Student: A lone phenylalanine sits among the many charged residues of this site on a bacterial MoaD/ThiS family protein. The binder is an antibody Fv, numbered sequentially along each chain.

Target: METADKNARGCQTAIQVLYFGLVRNAVKEAEETVMLPAGATVRDLLDILCQKHGEPLSDALFTVEGTLTASAMILLDGTNIYYAKGLDTEIDNQKSLHVLLTTTAMAGG

Starting antibody: VH: QVQLQESGPGLVKPSETLSLTCTVSGFSVGVSQWHWVRQAPGKGLEWLGVINPVVGEKYNTPFTSRLTISVDTSKNQFSLKLSSVTAADTAVYYCARARIKIIYHWGQGTLVTVSS VL: EIVLTQSPDFQSVTPKEKVTITCRASQSVGSYLHWYQQKPDQSPKLLIKHASVLQSGIPSRFSGSGSGTDFTLTINSLEAEDAATYYCQQSYGNRWTFGQGTKLEIK

Here is the predicted structure of the unmutated complex.
Amino acid sequence: METADKNARGCQTAIQVLYFGLVRNAVKEAEETVMLPAGATVRDLLDILCQKHGEPLSDALFTVEGTLTASAMILLDGTNIYYAKGLDTEIDNQKSLHVLLTTTAMAGG
Amino acid sequence: QVQLQESGPGLVKPSETLSLTCTVSGFSVGVSQWHWVRQAPGKGLEWLGVINPVVGEKYNTPFTSRLTISVDTSKNQFSLKLSSVTAADTAVYYCARARIKIIYHWGQGTLVTVSS
Amino acid sequence: EIVLTQSPDFQSVTPKEKVTITCRASQSVGSYLHWYQQKPDQSPKLLIKHASVLQSGIPSRFSGSGSGTDFTLTINSLEAEDAATYYCQQSYGNRWTFGQGTKLEIK
């Protein structure tokens, strides 16, 4: 049954998640690798991570309305997702996601 | 739109295995949190468990020895098997999708009756 | 296991009156407490998320409050269509639970 798993993985890409600062302390991990299907978004990845790490991560990243907190910084291959499609940014060829909290909210528009 | 539809036999004999499938459309089953919840006739809602294809499954304590939740990404489905059923397992079974720890989408539900 | 206890189990109410339903958790769930409405022969519908945040499309007469162990769902001016069973549900930790339900009927 090895071929079924390999065929499923042929539709998936690996992304490395790196935690910094207060988030790293909260989840007690520095990094992990997640396999995602094609077309997955940053929202999908954060949902997976919040199920795995629970409230320490979900409290750090999300408001009660379900939006990212103003202090959350999410970088996809070094680019802040704010300057892309935010949580709806698709993960295609990118290799890394950095997750951290900042004391300064990102402004722009 | 995400749509969820339960399917499976409506009648199961005592001591046999109850088997249900939830077909997912409008979204990939390969991501997100996929739940099963049941409701015995005239009773409240009872959470059975969850599967995330990347993280794995968690089951409600009374069901850990009898319940298996699994995902079939090629068919975009997830499934429930409950072994050694009794009349107490008669219920409407719902599949559901959660995001960031909140269930937003429910299937229509399917009644399974356990009777000889 | 986190047990959620709702009060009352049943209430018969007059239209336009204020209705209050409580949910008490056996241990703190923070703000991971959500409210669902279930009308007869229908699937549950999300009303309130994270104790107090109204879900999109839900009438403003519904509101929620509380944190930790004590939570309240309020319907400020009951409509006939609000006759239903209401459930609190917690998503704290790895095992989720529902309250036993509160059935509202119209007098």

How do they meet?

Tutor: The heavy chain lies along the target helix bearing D47 and Q51 and reaches that phenylalanine, F62. The light chain covers target E55, D59 and V64. All structures and outcomes here are computed, not measured.

Student: What's the verdict on heavy R99L + light S31N?

Tutor: Neutral, by prediction, so the parent sequence stays. Heavy R99, in CDR-H3, sits near the like charge of target R43. Leucine removes that pairing and rests against target R43 and D47, while light position 31 only grazes target V64 either way. Relieving the repulsion is apparently not enough in this mutant.

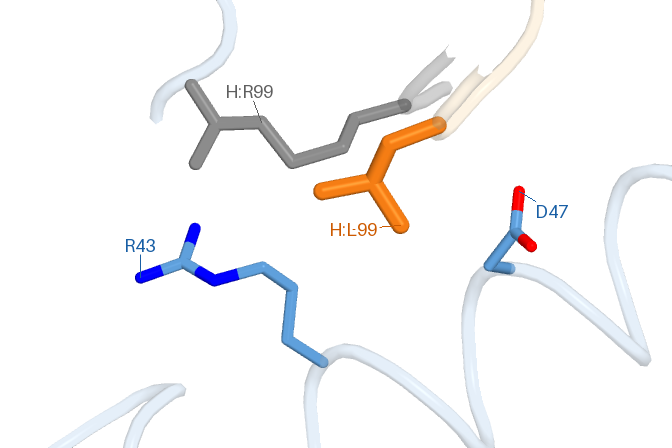
Heavy R99L beside target R43 and D47, with the old side chain gray, the new one orange and target residues blue. These views use one predicted model apiece and draw its polar contacts as dashes; a bond that most other predictions lack is treated as absent in the text.

Student: Up, down, or flat: binding after heavy R99Y?

Tutor: Up, as modelled, and this mutant becomes the parent sequence. Tyrosine also removes the positive charge near target R43, and it lies against target D47. Since the leucine mutant gains nothing, the broad ring or its hydroxyl probably adds something.

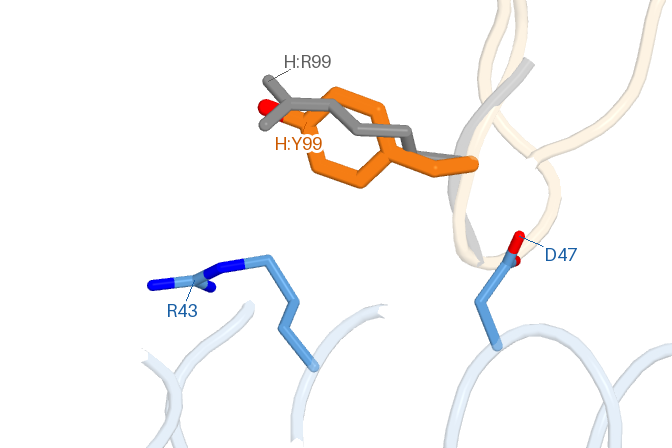
Heavy R99Y with target R43 and D47.

Student: What happens to binding in the heavy V31L + heavy K101R mutant?

Tutor: It's predicted to go up, and both substitutions carry forward. In CDR-H1, leucine keeps valine's contacts with target P37 and D44 and adds A40. In CDR-H3, arginine trades lysine's salt bridge to target E55 for a hydrogen bond to the target C50 backbone and packing against G54. Nearby, light Y32 gains a hydrogen bond to the target D59 backbone, and light G93 loses one to target E55. This mutant alone can't divide the credit.

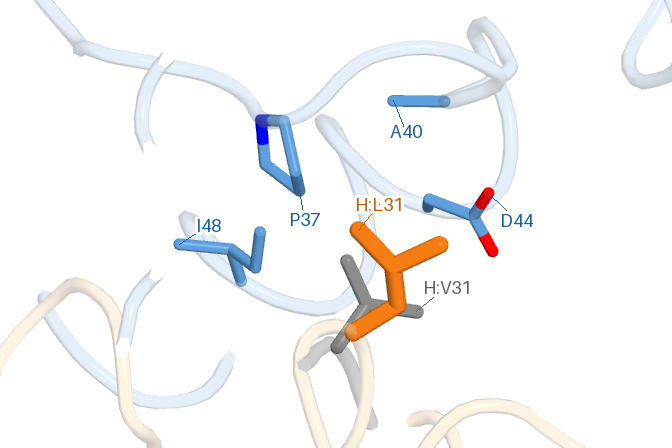
Heavy V31L with target P37, A40, D44 and I48.

Student: Rate light Y32R + light H50W as positive, negative, or null for affinity.

Tutor: Strongly negative, by prediction, so neither is kept. Light Y32 lies against target E55 and D59 and hydrogen bonds to S58 and D59, while light H50 touches target V64. The mutant can't be placed reliably, so its contacts are unknown, and either substitution could be responsible.

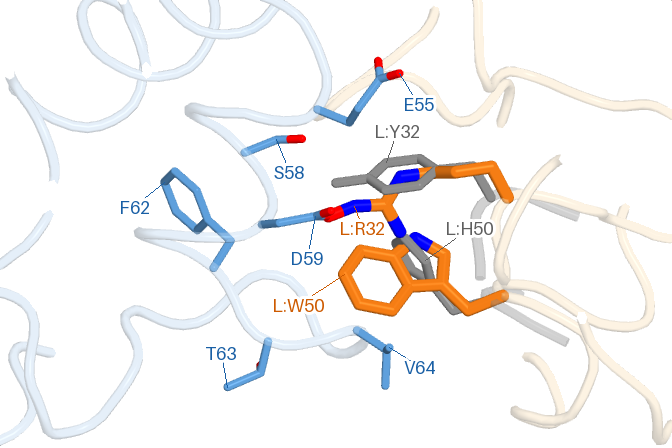
Light Y32R + light H50W with target E55, S58, D59, F62, T63 and V64.

Student: Before I put heavy P53A on the order sheet, does it hurt binding?

Tutor: Yes, predicted binding suffers, and proline stays. Neither residue makes a lasting target contact from this CDR-H2 position, so contacts don't explain it. Proline restricts the backbone and may help shape the loop.

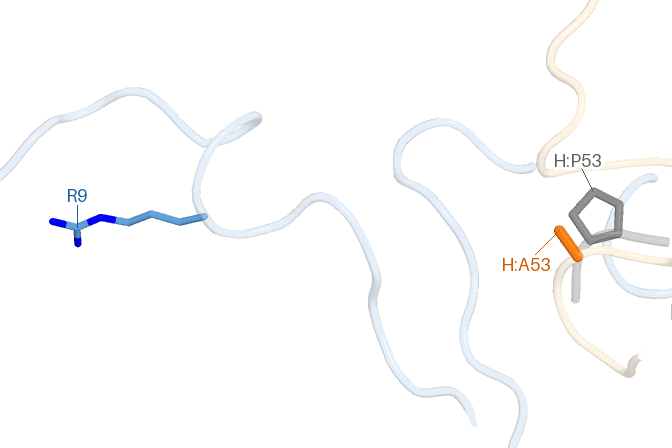
Heavy P53A with target R9.

Student: Is heavy V50A an upgrade over the parent sequence?

Tutor: No, it's a predicted downgrade and is dropped. This CDR-H2 valine just brushes target Q51. Alanine has no consistent contact, and heavy Q33 loses its packing against target D47. The valine's bulk may support neighbouring side chains at the interface.

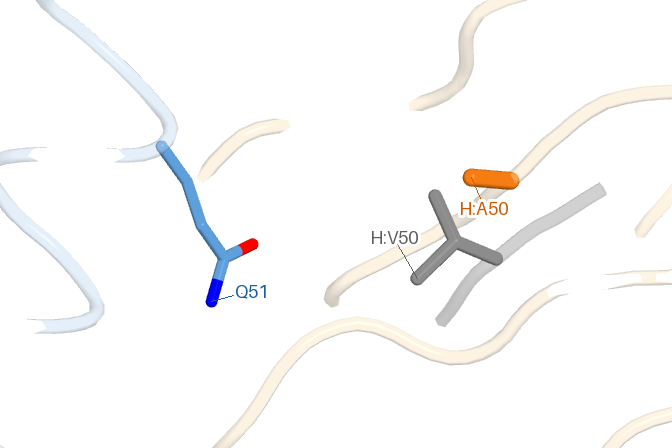
Heavy V50A with target Q51.

Student: Your verdict on heavy Q33N?

Tutor: Beneficial, as computed, and it joins the parent sequence. Going into this substitution, the CDR-H1 glutamine only packs against target D47 and Q51. Asparagine, one carbon shorter, keeps the Q51 contact and hydrogen bonds to D47, so its amide seems better placed. Heavy V55 also gains contact with target I48, and heavy K58 bonds to the target Q51 backbone, though heavy N52 loses its contact with that residue.

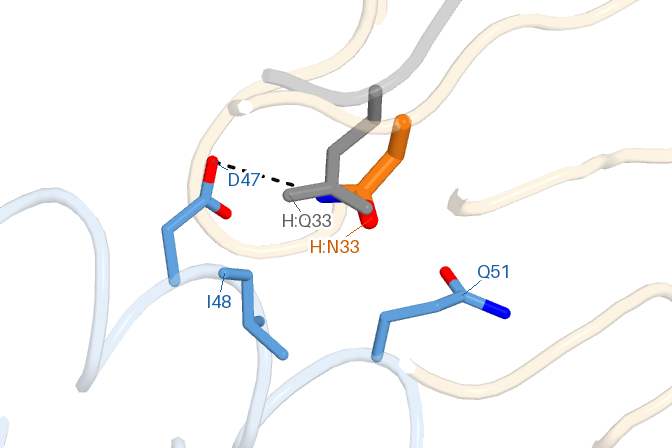
Heavy Q33N with target D47, I48 and Q51.

Student: Is binding up, down, or flat after heavy A98F?

Tutor: Far down, in the prediction, so alanine stays. It scarcely reaches target D47 from CDR-H3. Phenylalanine presses against target Q51, but heavy V50 and heavy K58 lose their contacts with that residue, and light K49 loses its hydrogen bond to the target E65 backbone. The ring probably wedges into too small a space and disturbs both chains' contacts.

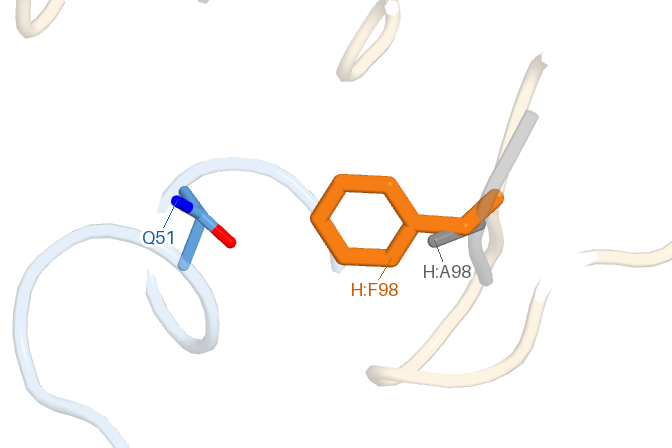
Heavy A98F with target Q51.

Student: What happens to binding with heavy L31N?

Tutor: It's expected to fall sharply, and the parent sequence stands. Leucine spans target P37, A40 and D44, whereas asparagine keeps only D44. The heavy K58 hydrogen bond goes too. The two side chains are similar in size, which suggests that a polar amide suits the nonpolar proline and alanine poorly.

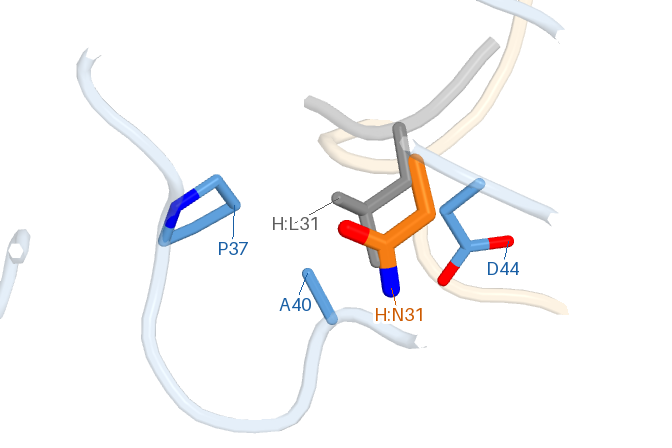
Heavy L31N with target P37, A40 and D44.

Student: How would you rate heavy L31V for affinity: positive, negative, or null?

Tutor: Null, as modelled, so leucine remains. Returning to valine gives up target A40 but retains P37 and D44, and a nonpolar contact with the proline may be what matters. It also hints that heavy K101R supplies the earlier paired gain, although the parent sequence now differs at heavy position 33.

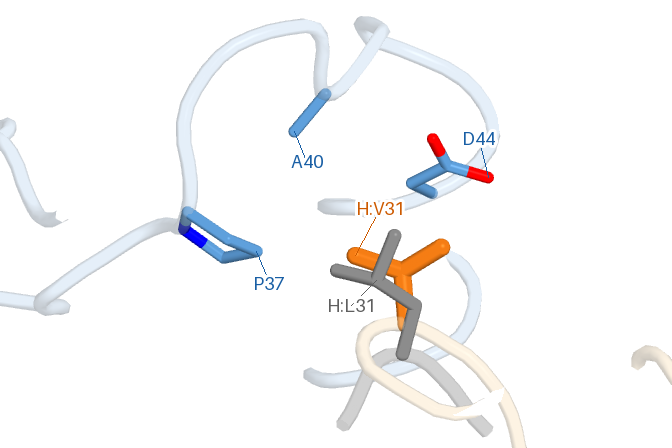
Heavy L31V with target P37, A40 and D44.

Student: Before I order light Y92F, does it hurt binding?

Tutor: No, it's predicted to be essentially neutral, and tyrosine stays. Both rings lie against target E55 from CDR-L3, so the hydroxyl appears dispensable.

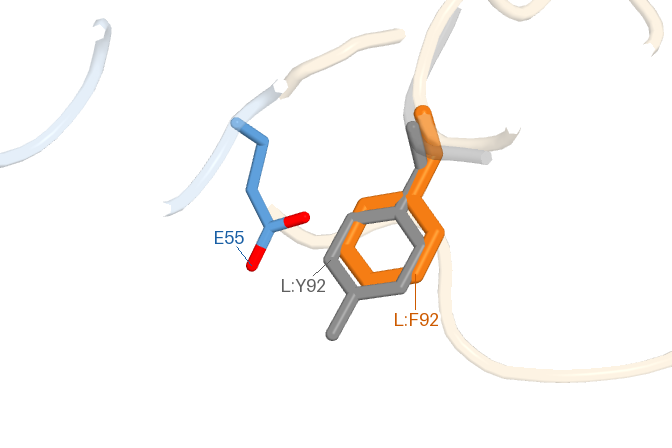
Light Y92F with target E55.

Student: Does heavy N33E improve on the parent sequence?

Tutor: No, it's a large computed downgrade and is discarded. Glutamate still touches target Q51, but it replaces the hydrogen bond to target D47 with a negative charge beside that aspartate. Repulsion is the likely cause. Heavy V50 and heavy K58 also lose their hold on target Q51.

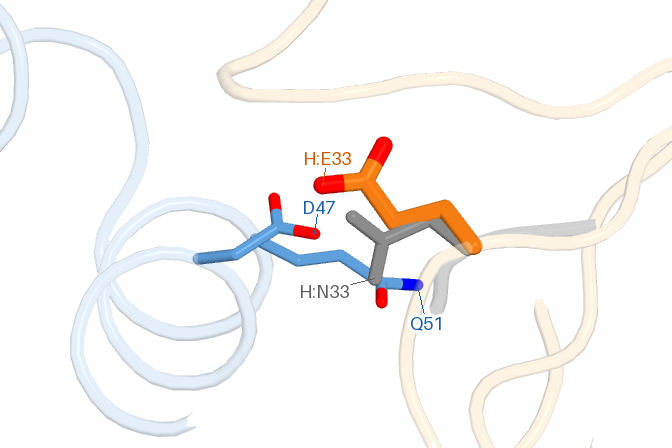
Heavy N33E with target D47 and Q51.

Student: What's the verdict on heavy R101Q + light V53R?

Tutor: Detrimental, by prediction, so neither carries forward. Heavy R101 bonds to the target C50 backbone and rests on G54, while glutamine merely skims that area. In CDR-L2, the new arginine keeps valine's contact with target V64 and adds a salt bridge to E65, but light K49 loses its bond to that residue's backbone. The lost hydrogen bonds may outweigh the salt bridge, though the two substitutions can't be separated.

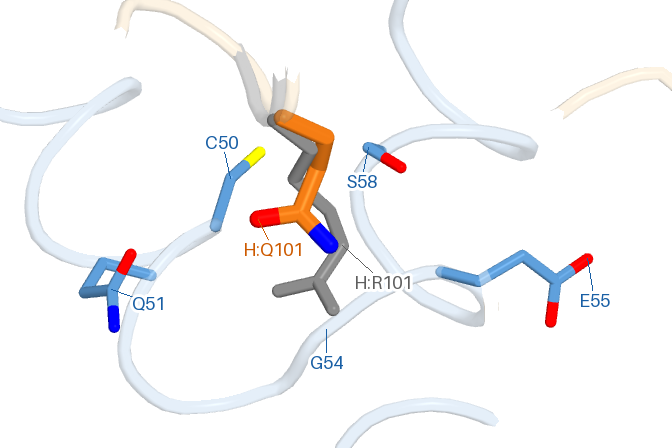
Heavy R101Q with target C50, Q51, G54, E55 and S58.

Student: Up, down, or flat for heavy I100R?

Tutor: Modelled binding is down steeply, so isoleucine stays. From CDR-H3 it nestles against target D47, C50 and F62. Arginine preserves the backbone hydrogen bond to target D47 and the F62 contact, and reaches out to bond with the G66 backbone, but it loses the packing against D47 and C50. A long, charged side chain probably fills this partly nonpolar spot less well than a compact, branched one.

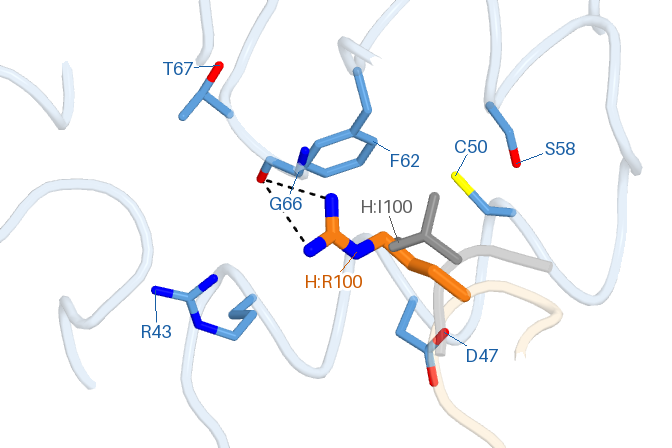
Heavy I100R with target R43, D47, C50, S58, F62, G66 and T67.

Student: What happens to binding in the light Y92I mutant?

Tutor: It's expected to stay put, and the parent sequence is unchanged. Isoleucine contacts target E55 as tyrosine does. Together with the phenylalanine mutant, this suggests that the position needs neither a hydroxyl nor a ring.

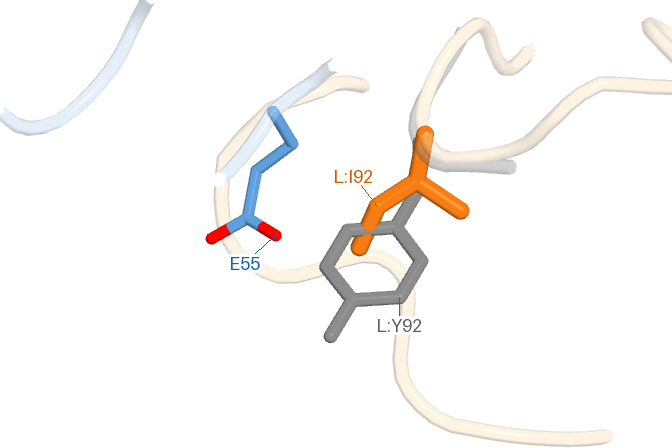
Light Y92I with target E55.

Student: Positive, negative, or null for affinity: heavy A98Y?

Tutor: Very negative, as computed, and it isn't kept. Alanine only grazes target D47, and the tyrosine mutant has no dependable placement from which to read contacts. With phenylalanine also faring badly here, lack of room is a reasonable inference.

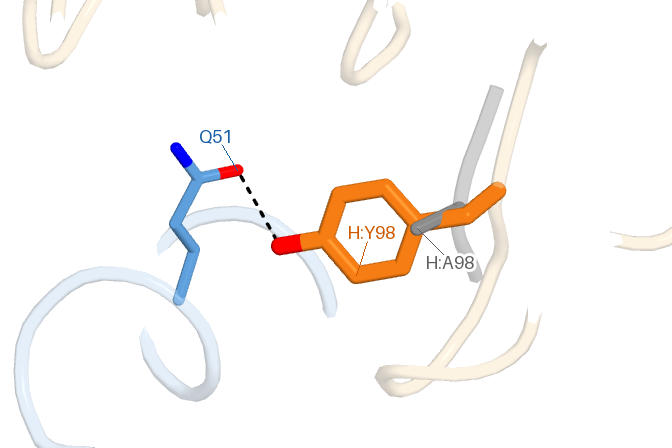
Heavy A98Y with target Q51.

Student: Before heavy N52G goes on the order sheet, does it hurt binding?

Tutor: No, the prediction is about neutral, and asparagine remains. Glycine gives up this CDR-H2 residue's contact with target I48. Meanwhile heavy P53 replaces heavy V55 against target I48, heavy V54 reaches target V34, and heavy N33 gains a hydrogen bond as heavy K58 loses one. The loop seems to resettle, with gains offsetting losses.

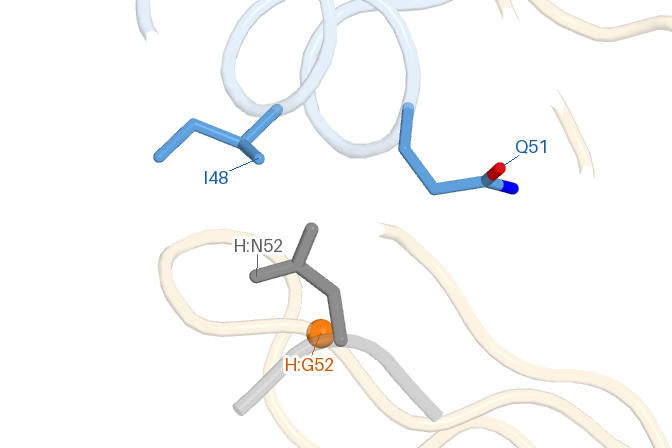
Heavy N52G with target I48 and Q51.

Student: Is heavy L31W + heavy I100T an upgrade over the parent sequence?

Tutor: No, it's a severe predicted downgrade, and both are dropped. Heavy L31 covers target P37, A40 and D44, and heavy I100 covers target D47, C50 and F62. The mutant's position on the target is too uncertain to compare. Tryptophan may be too large, or threonine too small and polar, but neither is examined alone.

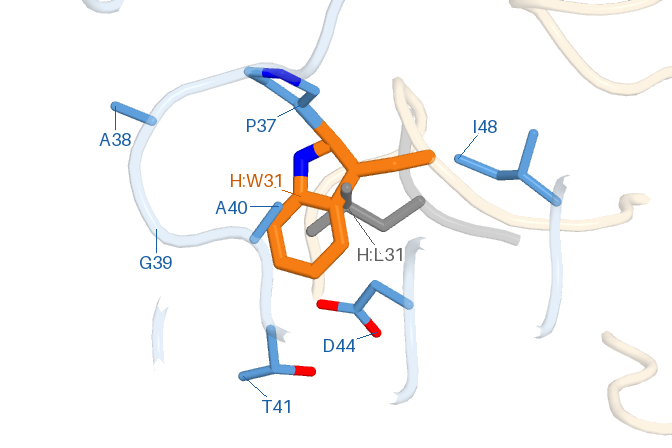
Heavy L31W with target P37, A38, G39, A40, T41, D44 and I48.

Student: Which sequence comes out best overall?

Tutor: The one carrying heavy V31L + Q33N + R99Y + K101R, with the light chain unchanged. It's predicted to bind far better than the starting antibody, and its interface is modelled with confidence.

Final antibody: VH: QVQLQESGPGLVKPSETLSLTCTVSGFSVGLSNWHWVRQAPGKGLEWLGVINPVVGEKYNTPFTSRLTISVDTSKNQFSLKLSSVTAADTAVYYCARAYIRIIYHWGQGTLVTVSS VL: EIVLTQSPDFQSVTPKEKVTITCRASQSVGSYLHWYQQKPDQSPKLLIKHASVLQSGIPSRFSGSGSGTDFTLTINSLEAEDAATYYCQQSYGNRWTFGQGTKLEIK

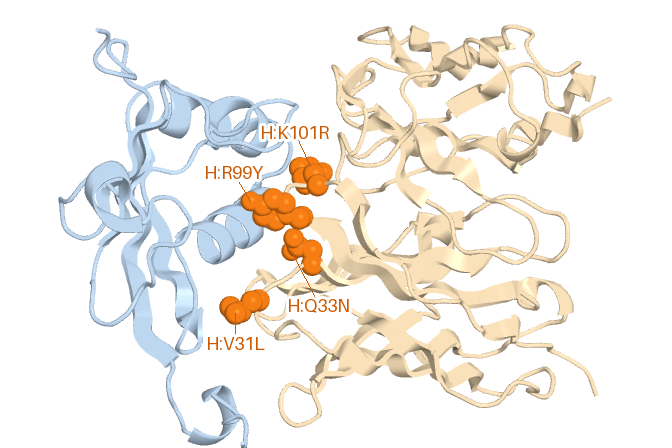
The whole final complex, with the target pale blue, the antibody pale orange and the side chains that differ from the start as orange spheres.

Student: So what does this target want from a binder?

Tutor: The predictions favor uncharged, well-fitted side chains around target D47. That means a short amide at heavy 33 to hydrogen bond with it, and isoleucine at heavy 100 to pack between it and target C50 and F62. Tyrosine suits heavy 99, where in the final complex it also hydrogen bonds to target R43. Further out, they favor leucine or valine at heavy 31 against target P37, and probably arginine at heavy 101 for the target C50 backbone.

They also favor keeping heavy V50, P53 and A98, which seem to support the fit despite little direct contact. Light Y32 and H50 are worth retaining, though that evidence comes only as a pair. Light 92 and heavy 52 tolerate the substitutions tried. What the predictions disfavor most is a negative charge at heavy 33, a polar amide at heavy 31, an aromatic ring at heavy 98, or arginine at heavy 100.